Mutations in a Minibinder Against the Flagellar Chaperone FliS

The target is FliS, a flagellar secretion chaperone from Bacillales, and the binder is a 68-residue minibinder.

Target sequence: MQNAIQQQYLKVQVETASPGELTLLLYQGMVKSLLLAKSQFAQGNFEAMNESLHKVRAIISELIITLNMDYPIANDLRQLYEFYNRYIAEFMIKRKESMLDDVLEFARGLAETWKKAISSLKTGEQHG

Starting binder sequence: MKPLSPEEAKERFRRLTEDPPEEFFEAALPSAEGRERELEAVVRILGSDDDDGESFEEQVERTLASLR

Predicted complex (target, then binder):
Amino acid sequence: MQNAIQQQYLKVQVETASPGELTLLLYQGMVKSLLLAKSQFAQGNFEAMNESLHKVRAIISELIITLNMDYPIANDLRQLYEFYNRYIAEFMIKRKESMLDDVLEFARGLAETWKKAISSLKTGEQHG
Amino acid sequence: MKPLSPEEAKERFRRLTEDPPEEFFEAALPSAEGRERELEAVVRILGSDDDDGESFEEQVERTLASLR
């Protein structure tokens, strides 16, 4: 069984990632699953599409839980996450393609904004 | 707490991504306790049965390589 050895390597690789890199992995995971859902929607494969979207919703739920609520802006971000989590559920019922495009734009925008931010933090951390 | 409309959500998202306040990054970075939870979420959600084209290992490599 290669899965147990593979999962151990995955844990080691991920354990060396910074907190910012972990969050980026989640944002990119959303983008990947949304692109897959979009393809599955086009094929009419709605059962697979819903599985892909459940993965996106699981990611959003974890992002909500891990927010640092010590910062007032965290409430604004939580409202955004909650909106899109609900919007995905609504899309699964209504199946209006533009709604899926909206969620994809949200996920891509987060990933790009976050990537730029953590790249800047790495540059700023070089003090020595 | 009032739910956002689609128009309000898109507008807030646009403002956050055009000129993100520094507090946004502080709020989105997990606490020390949240880091452990985020790690387990990455492995559980992204590292499970996803054989549709790209493995978890490839996804991690692609994402982290884009930073370096």

The structures described here were computed, and the effect of each mutation was inferred from how convincing the predicted interface looked; nothing was measured.

The first candidate carried two mutations, P20R and T63V, and its parent sequence was the starting binder. Per the model, P20R with T63V probably enhanced recognition of the target. Position 20 lies in the loop after the binder's first helix, where Pro20 had rested on the target's Thr113; Arg20 lay against the target's Ile73 instead. Position 63, in the fourth helix, faced the target's Leu24, Leu25 and Gln28 both before and after the change. Valine may suit those leucines better than threonine because it lacks the polar hydroxyl, but the two mutations were not separated. Both were carried forward into the new parent sequence.

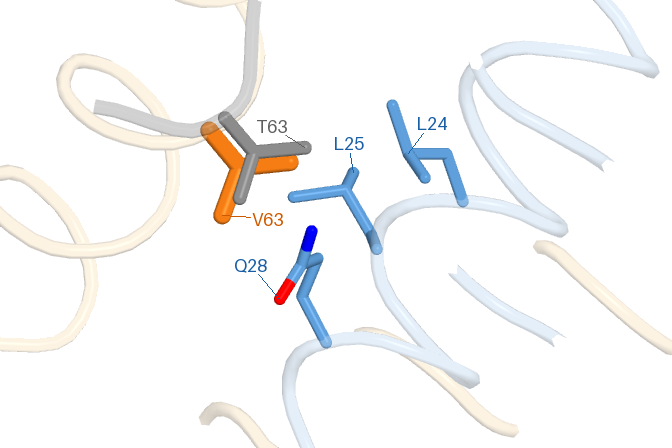
Close-up of T63V, with the old side chain in gray, the new one in orange and the target's Leu24, Leu25 and Gln28 in blue. Here and below, any dashes link polar atoms that lie close in one sampled model; the text counts only contacts that most of the models share.

The second candidate added I45T and E57N. Given I45T and E57N, the model would expect binding that was diminished. Ile45, in the binder's third helix, had sat against the target's Lys55, Ala58 and Ile59; Thr45 kept the last two but lost Lys55. Glu57, in the fourth helix, had made only slight contact with the target's Tyr9, while Asn57 gained a hydrogen bond to Gln7 and touched Leu10. The likelier cause is therefore position 45, where threonine is more polar than isoleucine, though the pair was tested only together. The parent sequence stayed as it was.

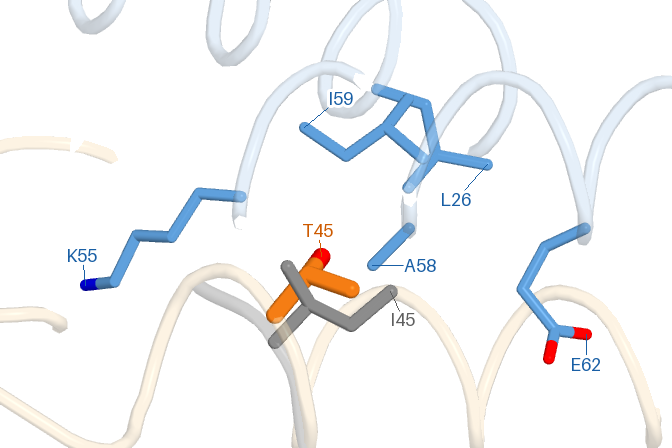
Close-up of I45T, with the target's Leu26, Lys55, Ala58, Ile59 and Glu62.

The third candidate tested A27V alone. Predicted affinity for the target after A27V: unchanged. Ala27 sits in the binder's second helix, where its backbone shared a hydrogen bond with the backbone of the target's Asn68 and its side chain met Ile73 and Ala74. Val27 kept all of this and also reached Tyr71. The extra contact brought no predicted gain, perhaps because valine adds only a little apolar surface. The parent sequence was kept.

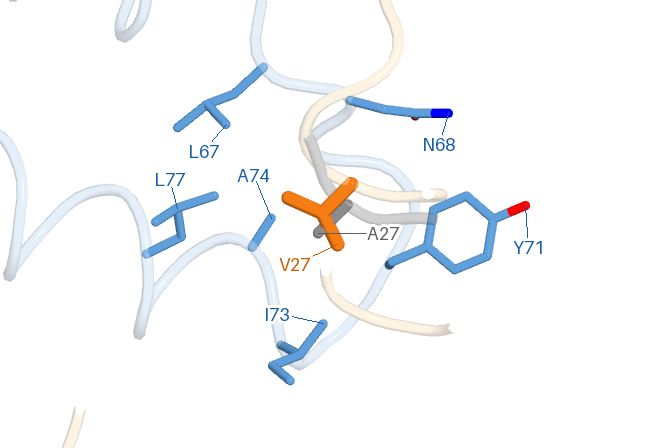
Close-up of A27V, with the target's Leu67, Asn68, Tyr71, Ile73, Ala74 and Leu77.

The fourth candidate changed the neighboring residue, with E26L. So, the E26L variant versus the parent sequence: they were predicted to bind the same. Glu26 had rested against the target's Tyr71, and Leu26 did likewise. Elsewhere, the binder's Arg12 lost its salt bridge with the target's Asp76, and Leu4 lost contact with Gln79, yet the prediction did not suffer. An aromatic ring such as Tyr71 can accept an apolar neighbor, which may be why the swap was tolerated. The mutation was not carried forward.

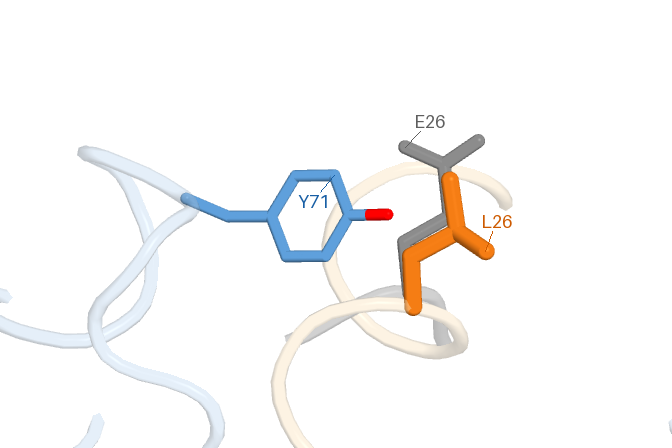
Close-up of E26L, with the target's Tyr71.

The fifth candidate combined E38D and V60A. Per the model, E38D with V60A probably left recognition of the target intact. Glu38, in the third helix, had hydrogen bonded to both the side chain and the backbone of the target's Thr23, and had touched Leu22, Leu26 and Thr66. The shorter Asp38 lost both hydrogen bonds and kept only the two leucines. In the fourth helix, Val60 had lain against Leu25, while Ala60 made only marginal contact there. Losses like these might have been expected to lower the prediction, so the contacts do not explain the result. The parent sequence was unchanged.

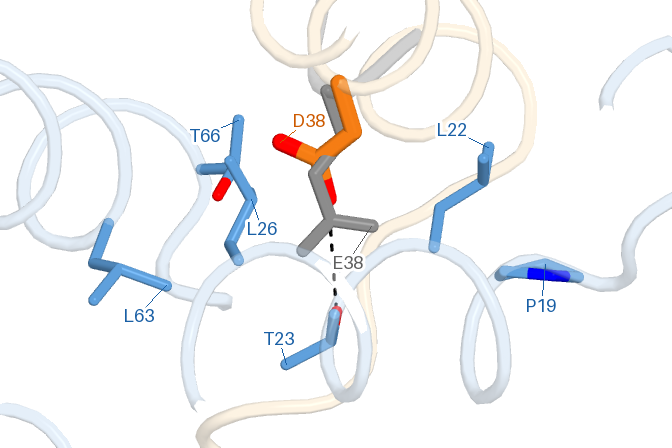
Close-up of E38D, with the target's Pro19, Leu22, Thr23, Leu26, Leu63 and Thr66.

The sixth candidate returned to position 38 with E38R and added L67K near the end of the fourth helix. Given E38R and L67K, the model would expect binding that was unaltered. Arg38 formed hydrogen bonds with the side chains of the target's Thr23 and Thr66 and with the backbone of Leu63, while still touching Leu26. Leu67 had met Glu21, Leu24 and Ile118; Lys67 kept only Ile118 and lay against Lys122. Placing one positive charge beside another is usually unfavorable, so position 67 may have held this candidate back. Neither mutation was kept.

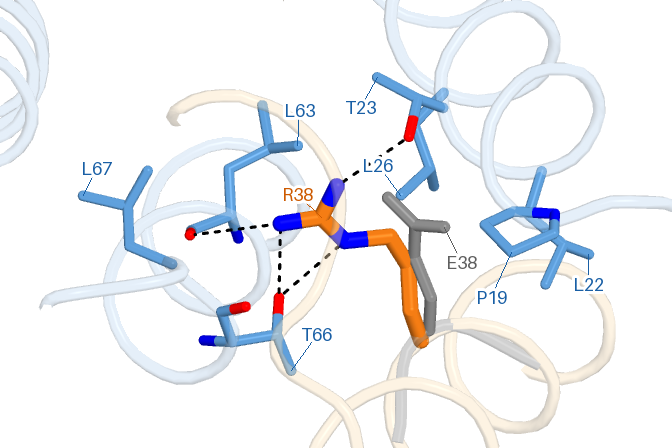
Close-up of E38R, with the target's Pro19, Leu22, Thr23, Leu26, Leu63, Thr66 and Leu67.

The seventh candidate carried D52Q, in the loop between the third and fourth helices. Predicted affinity for the target after D52Q: unchanged. Neither Asp52 nor Gln52 held a steady contact with the target, which probably explains why removing the negative charge mattered so little. The only gain was elsewhere, where the binder's Val60 met the target's Val14. The parent sequence stayed in place.

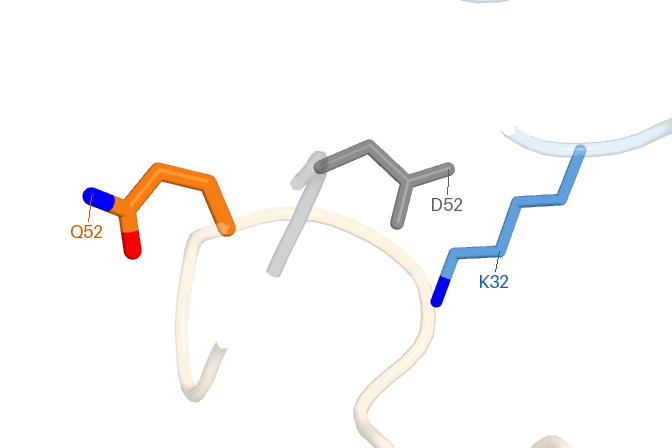
Close-up of D52Q, with the target's Lys32.

The eighth candidate combined R20L and A27F. So, the R20L and A27F variant versus the parent sequence: the variant was predicted to bind weaker. Leu20 made only fleeting contact with the target's Ile73, which Arg20 had covered. Phe27 gained Tyr71 and Leu77 and kept Ile73 and Ala74, but the backbone hydrogen bond to Asn68 disappeared. Phenylalanine is much larger than alanine and may have been too bulky for this spot, though R20L could also have contributed. Neither mutation was kept.

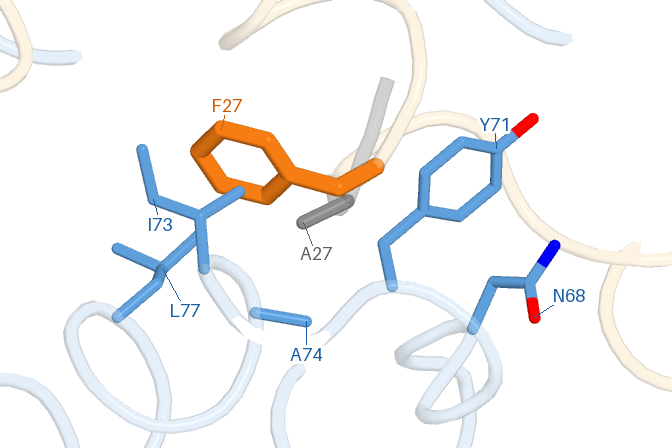
Close-up of A27F, with the target's Asn68, Tyr71, Ile73, Ala74 and Leu77.

The ninth candidate paired A27N with L29Y, a change in the loop that follows the second helix. Per the model, A27N with L29Y probably impaired recognition of the target. Asn27 lost the backbone hydrogen bond to Asn68 and the contact with Ala74, although it touched Tyr71 and Ile73. Tyr29 kept Leu29's contacts with Pro19 and Trp114 and added Gly20. Asparagine's polar side chain may sit poorly beside Ile73 and Ala74, but the two mutations were not tested apart. The parent sequence was retained.

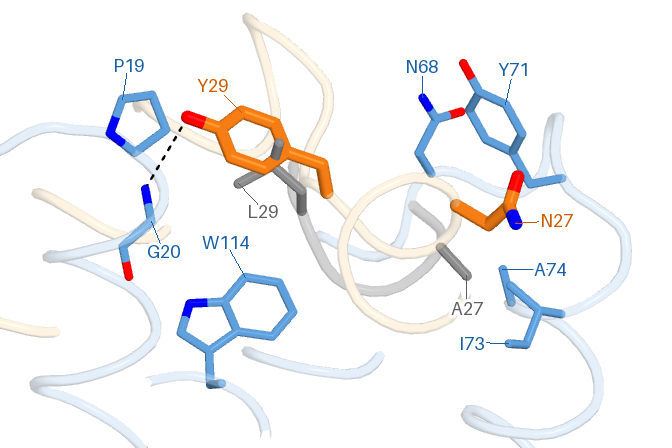
Close-up of A27N and L29Y, with the target's Pro19, Gly20, Asn68, Tyr71, Ile73, Ala74 and Trp114.

The tenth candidate reversed a charge in the first helix, with K10E. Given K10E, the model would expect binding that was unaltered. Lys10 had formed a salt bridge with the target's Asp102, whereas Glu10 put a second negative charge near it. Simple electrostatics would predict a penalty, and the contacts do not show why none appeared; this salt bridge may count for little in the prediction. The parent sequence kept its lysine.

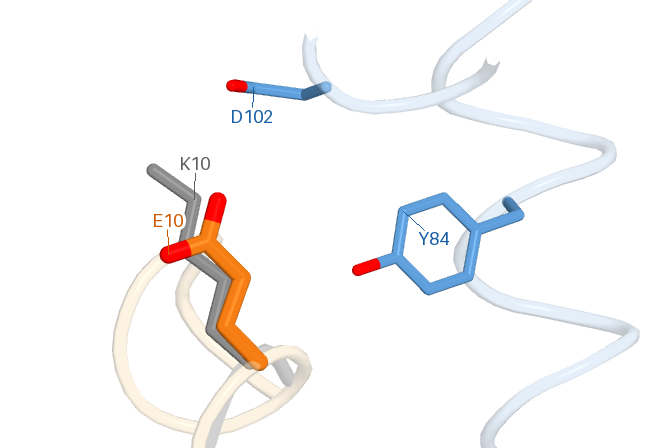
Close-up of K10E, with the target's Tyr84 and Asp102.

The eleventh candidate carried E38R on its own. Predicted affinity for the target after E38R: improved. Glu38 had hydrogen bonded only to Thr23, while Arg38 bonded to the side chains of Thr23 and Thr66 and to the backbones of Leu63 and Thr66. The longer arginine, with more hydrogen-bonding groups, probably suits this polar patch better. The sixth candidate had differed from this one only by L67K, which suggests that the lysine at position 67 had cancelled the benefit. E38R was carried forward into the new parent sequence.

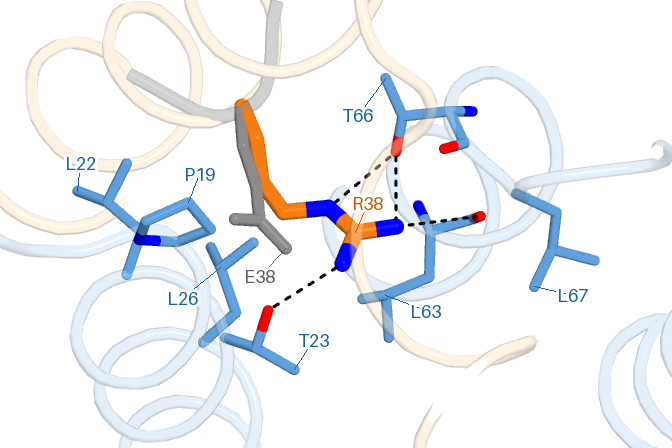
Close-up of E38R on its own, with the target's Pro19, Leu22, Thr23, Leu26, Leu63, Thr66 and Leu67.

The twelfth candidate combined R20L with D50P, in the loop after the third helix. So, the R20L and D50P variant versus the parent sequence: they were predicted to bind the same. In this parent, Arg20 touched the target's Ile73 and formed a salt bridge with Asp76; Leu20 kept only Ile73. Asp50 had paired with Lys55, and Pro50 had no steady contact. The binder's Arg15 took up a salt bridge with Asp76, which may have made up for the one lost at position 20. Neither mutation was kept.

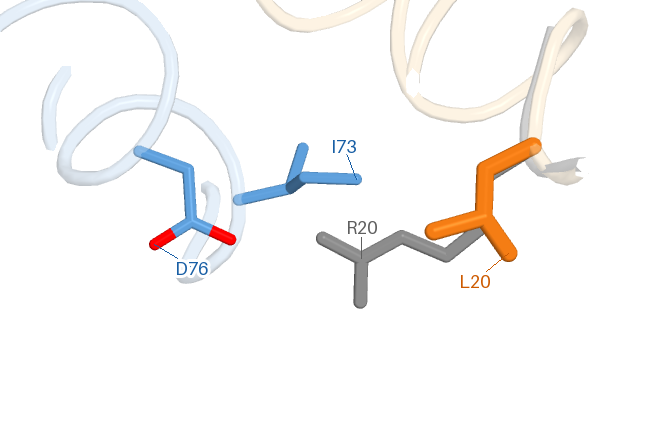
Close-up of R20L, with the target's Ile73 and Asp76.

The thirteenth candidate tested L29K. Per the model, L29K probably left recognition of the target intact. Leu29 had rested on the target's Pro19 and Trp114, and Lys29 touched the same two residues. Lysine's long hydrocarbon chain could plausibly stand in for leucine there. A few hydrogen bonds elsewhere were lost, including one from Arg38 to the backbone of Leu63, without a predicted cost. The parent sequence was unchanged.

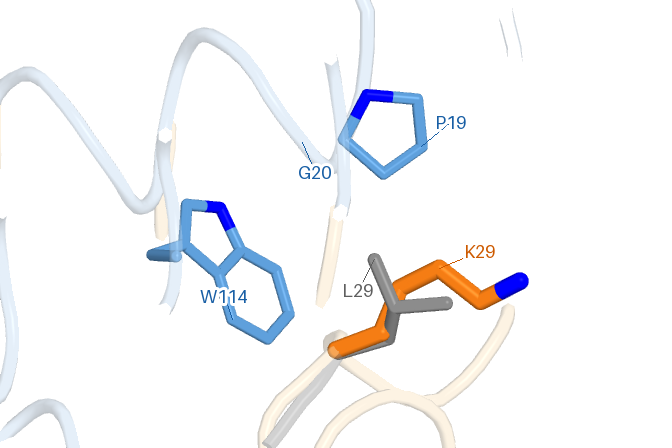
Close-up of L29K, with the target's Pro19, Gly20 and Trp114.

The fourteenth candidate combined R12A, in the first helix, with E26K, in the second. Given R12A and E26K, the model would expect binding that was improved. Arg12 had formed a salt bridge with the target's Asp76, hydrogen bonded to Gln79 and touched Leu80; Ala12 kept only Leu80. Glu26 had hydrogen bonded to Tyr71, and Lys26 merely touched it. Direct contacts were mostly lost, so they do not explain the gain, and neither mutation can be credited alone. Both were carried forward into the new parent sequence.

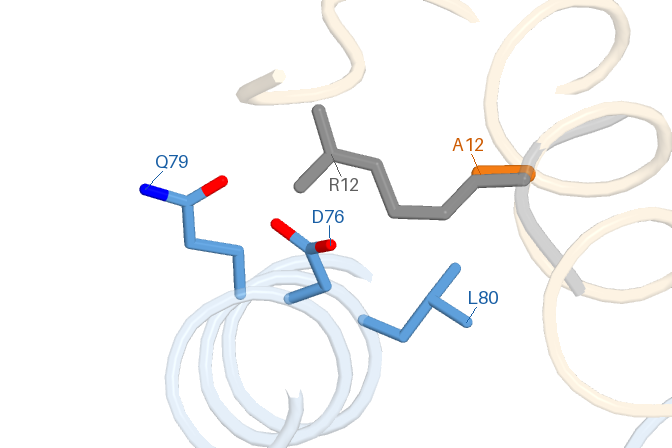
Close-up of R12A, with the target's Asp76, Gln79 and Leu80.

The fifteenth candidate carried L16H, in the first helix, and S31E, in the loop before the third. Predicted affinity for the target after L16H and S31E: reduced. Leu16 had touched the target's Ile73, Asp76, Leu77 and Leu80, and His16 lost both leucines. Glu31 kept contact with Asn68 and gained a hydrogen bond to it, but lost the backbone hydrogen bond to Thr66 and came near the negative Asp70. Histidine is more polar than leucine and probably fits this apolar patch less well, though S31E may share the blame. The parent sequence was retained.

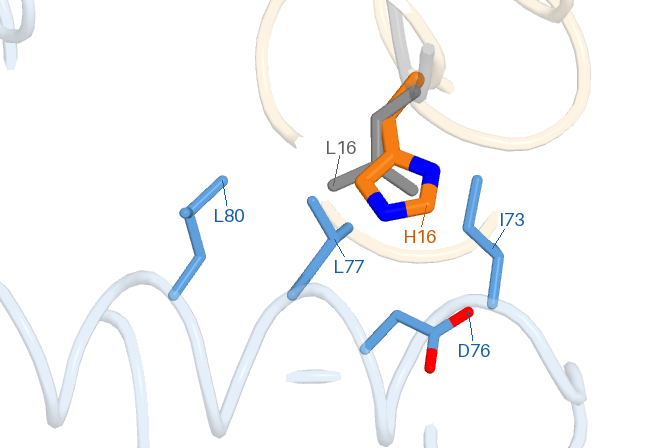
Close-up of L16H, with the target's Ile73, Asp76, Leu77 and Leu80.

The sixteenth candidate combined T17H, in the first helix, with R37K, in the third. So, the T17H and R37K variant versus the parent sequence: the variant was predicted to bind weaker. His17 touched the target's Thr113, just as Thr17 had. Arg37 had formed a salt bridge with Glu62 and covered Ile65 and Thr66, whereas Lys37 kept only Thr66. Losing that charge pairing is a plausible cause, although T17H was never tested separately. Neither mutation was kept.

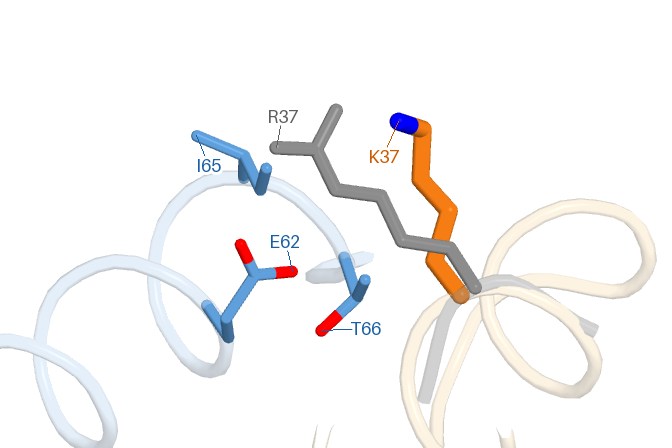
Close-up of R37K, with the target's Glu62, Ile65 and Thr66.

The best design overall was therefore the parent sequence left by the fourteenth candidate, with P20R, T63V, E38R, R12A and E26K. It was predicted to bind far better than the starting binder.

Final binder sequence: MKPLSPEEAKEAFRRLTEDRPEEFFKAALPSAEGRERRLEAVVRILGSDDDDGESFEEQVERVLASLR

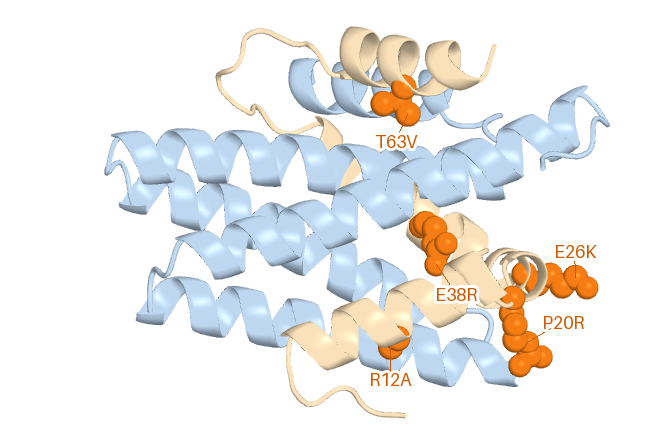
The whole final complex, with the target in pale blue, the binder in pale orange and the side chains that differ from the start as orange spheres.

What does this target want from a binder? The predictions favor an apolar core facing its leucine-rich helices. In the final model, the binder's Phe13, Leu16, Phe24 and Phe25 cover one stretch, from Ile73 to Leu80 and on to Trp114, while Leu39, Val42, Ile45, Leu46, Val60, Val63, Leu64 and Leu67 cover another around Val14, Leu24, Leu25 and Ile59. Polar replacements at 16 and 45 came with poorer predictions, each alongside a second mutation, and lysine at 67 appeared to cancel a predicted gain. Valine at 63 came with a predicted gain shared with P20R.

Around that core, the predictions favor arginine at 38, the one improvement seen in isolation, where it can hydrogen bond with Thr23 and Thr66. Arginine at 37, paired with Glu62, also looks worth keeping. Position 27 is best kept small and apolar: valine was tolerated, while phenylalanine and asparagine appeared only in pairs that the model ranked lower. Alanine at 12 and lysine at 26 are favored together, for reasons the contacts leave open. Positions 10, 29 and 52 tolerated the single changes tried there, so they look like less promising places to seek large gains. The main things to avoid, as far as the predictions go, are polar groups in the apolar core, excess bulk at 27 and positive charge near Lys122.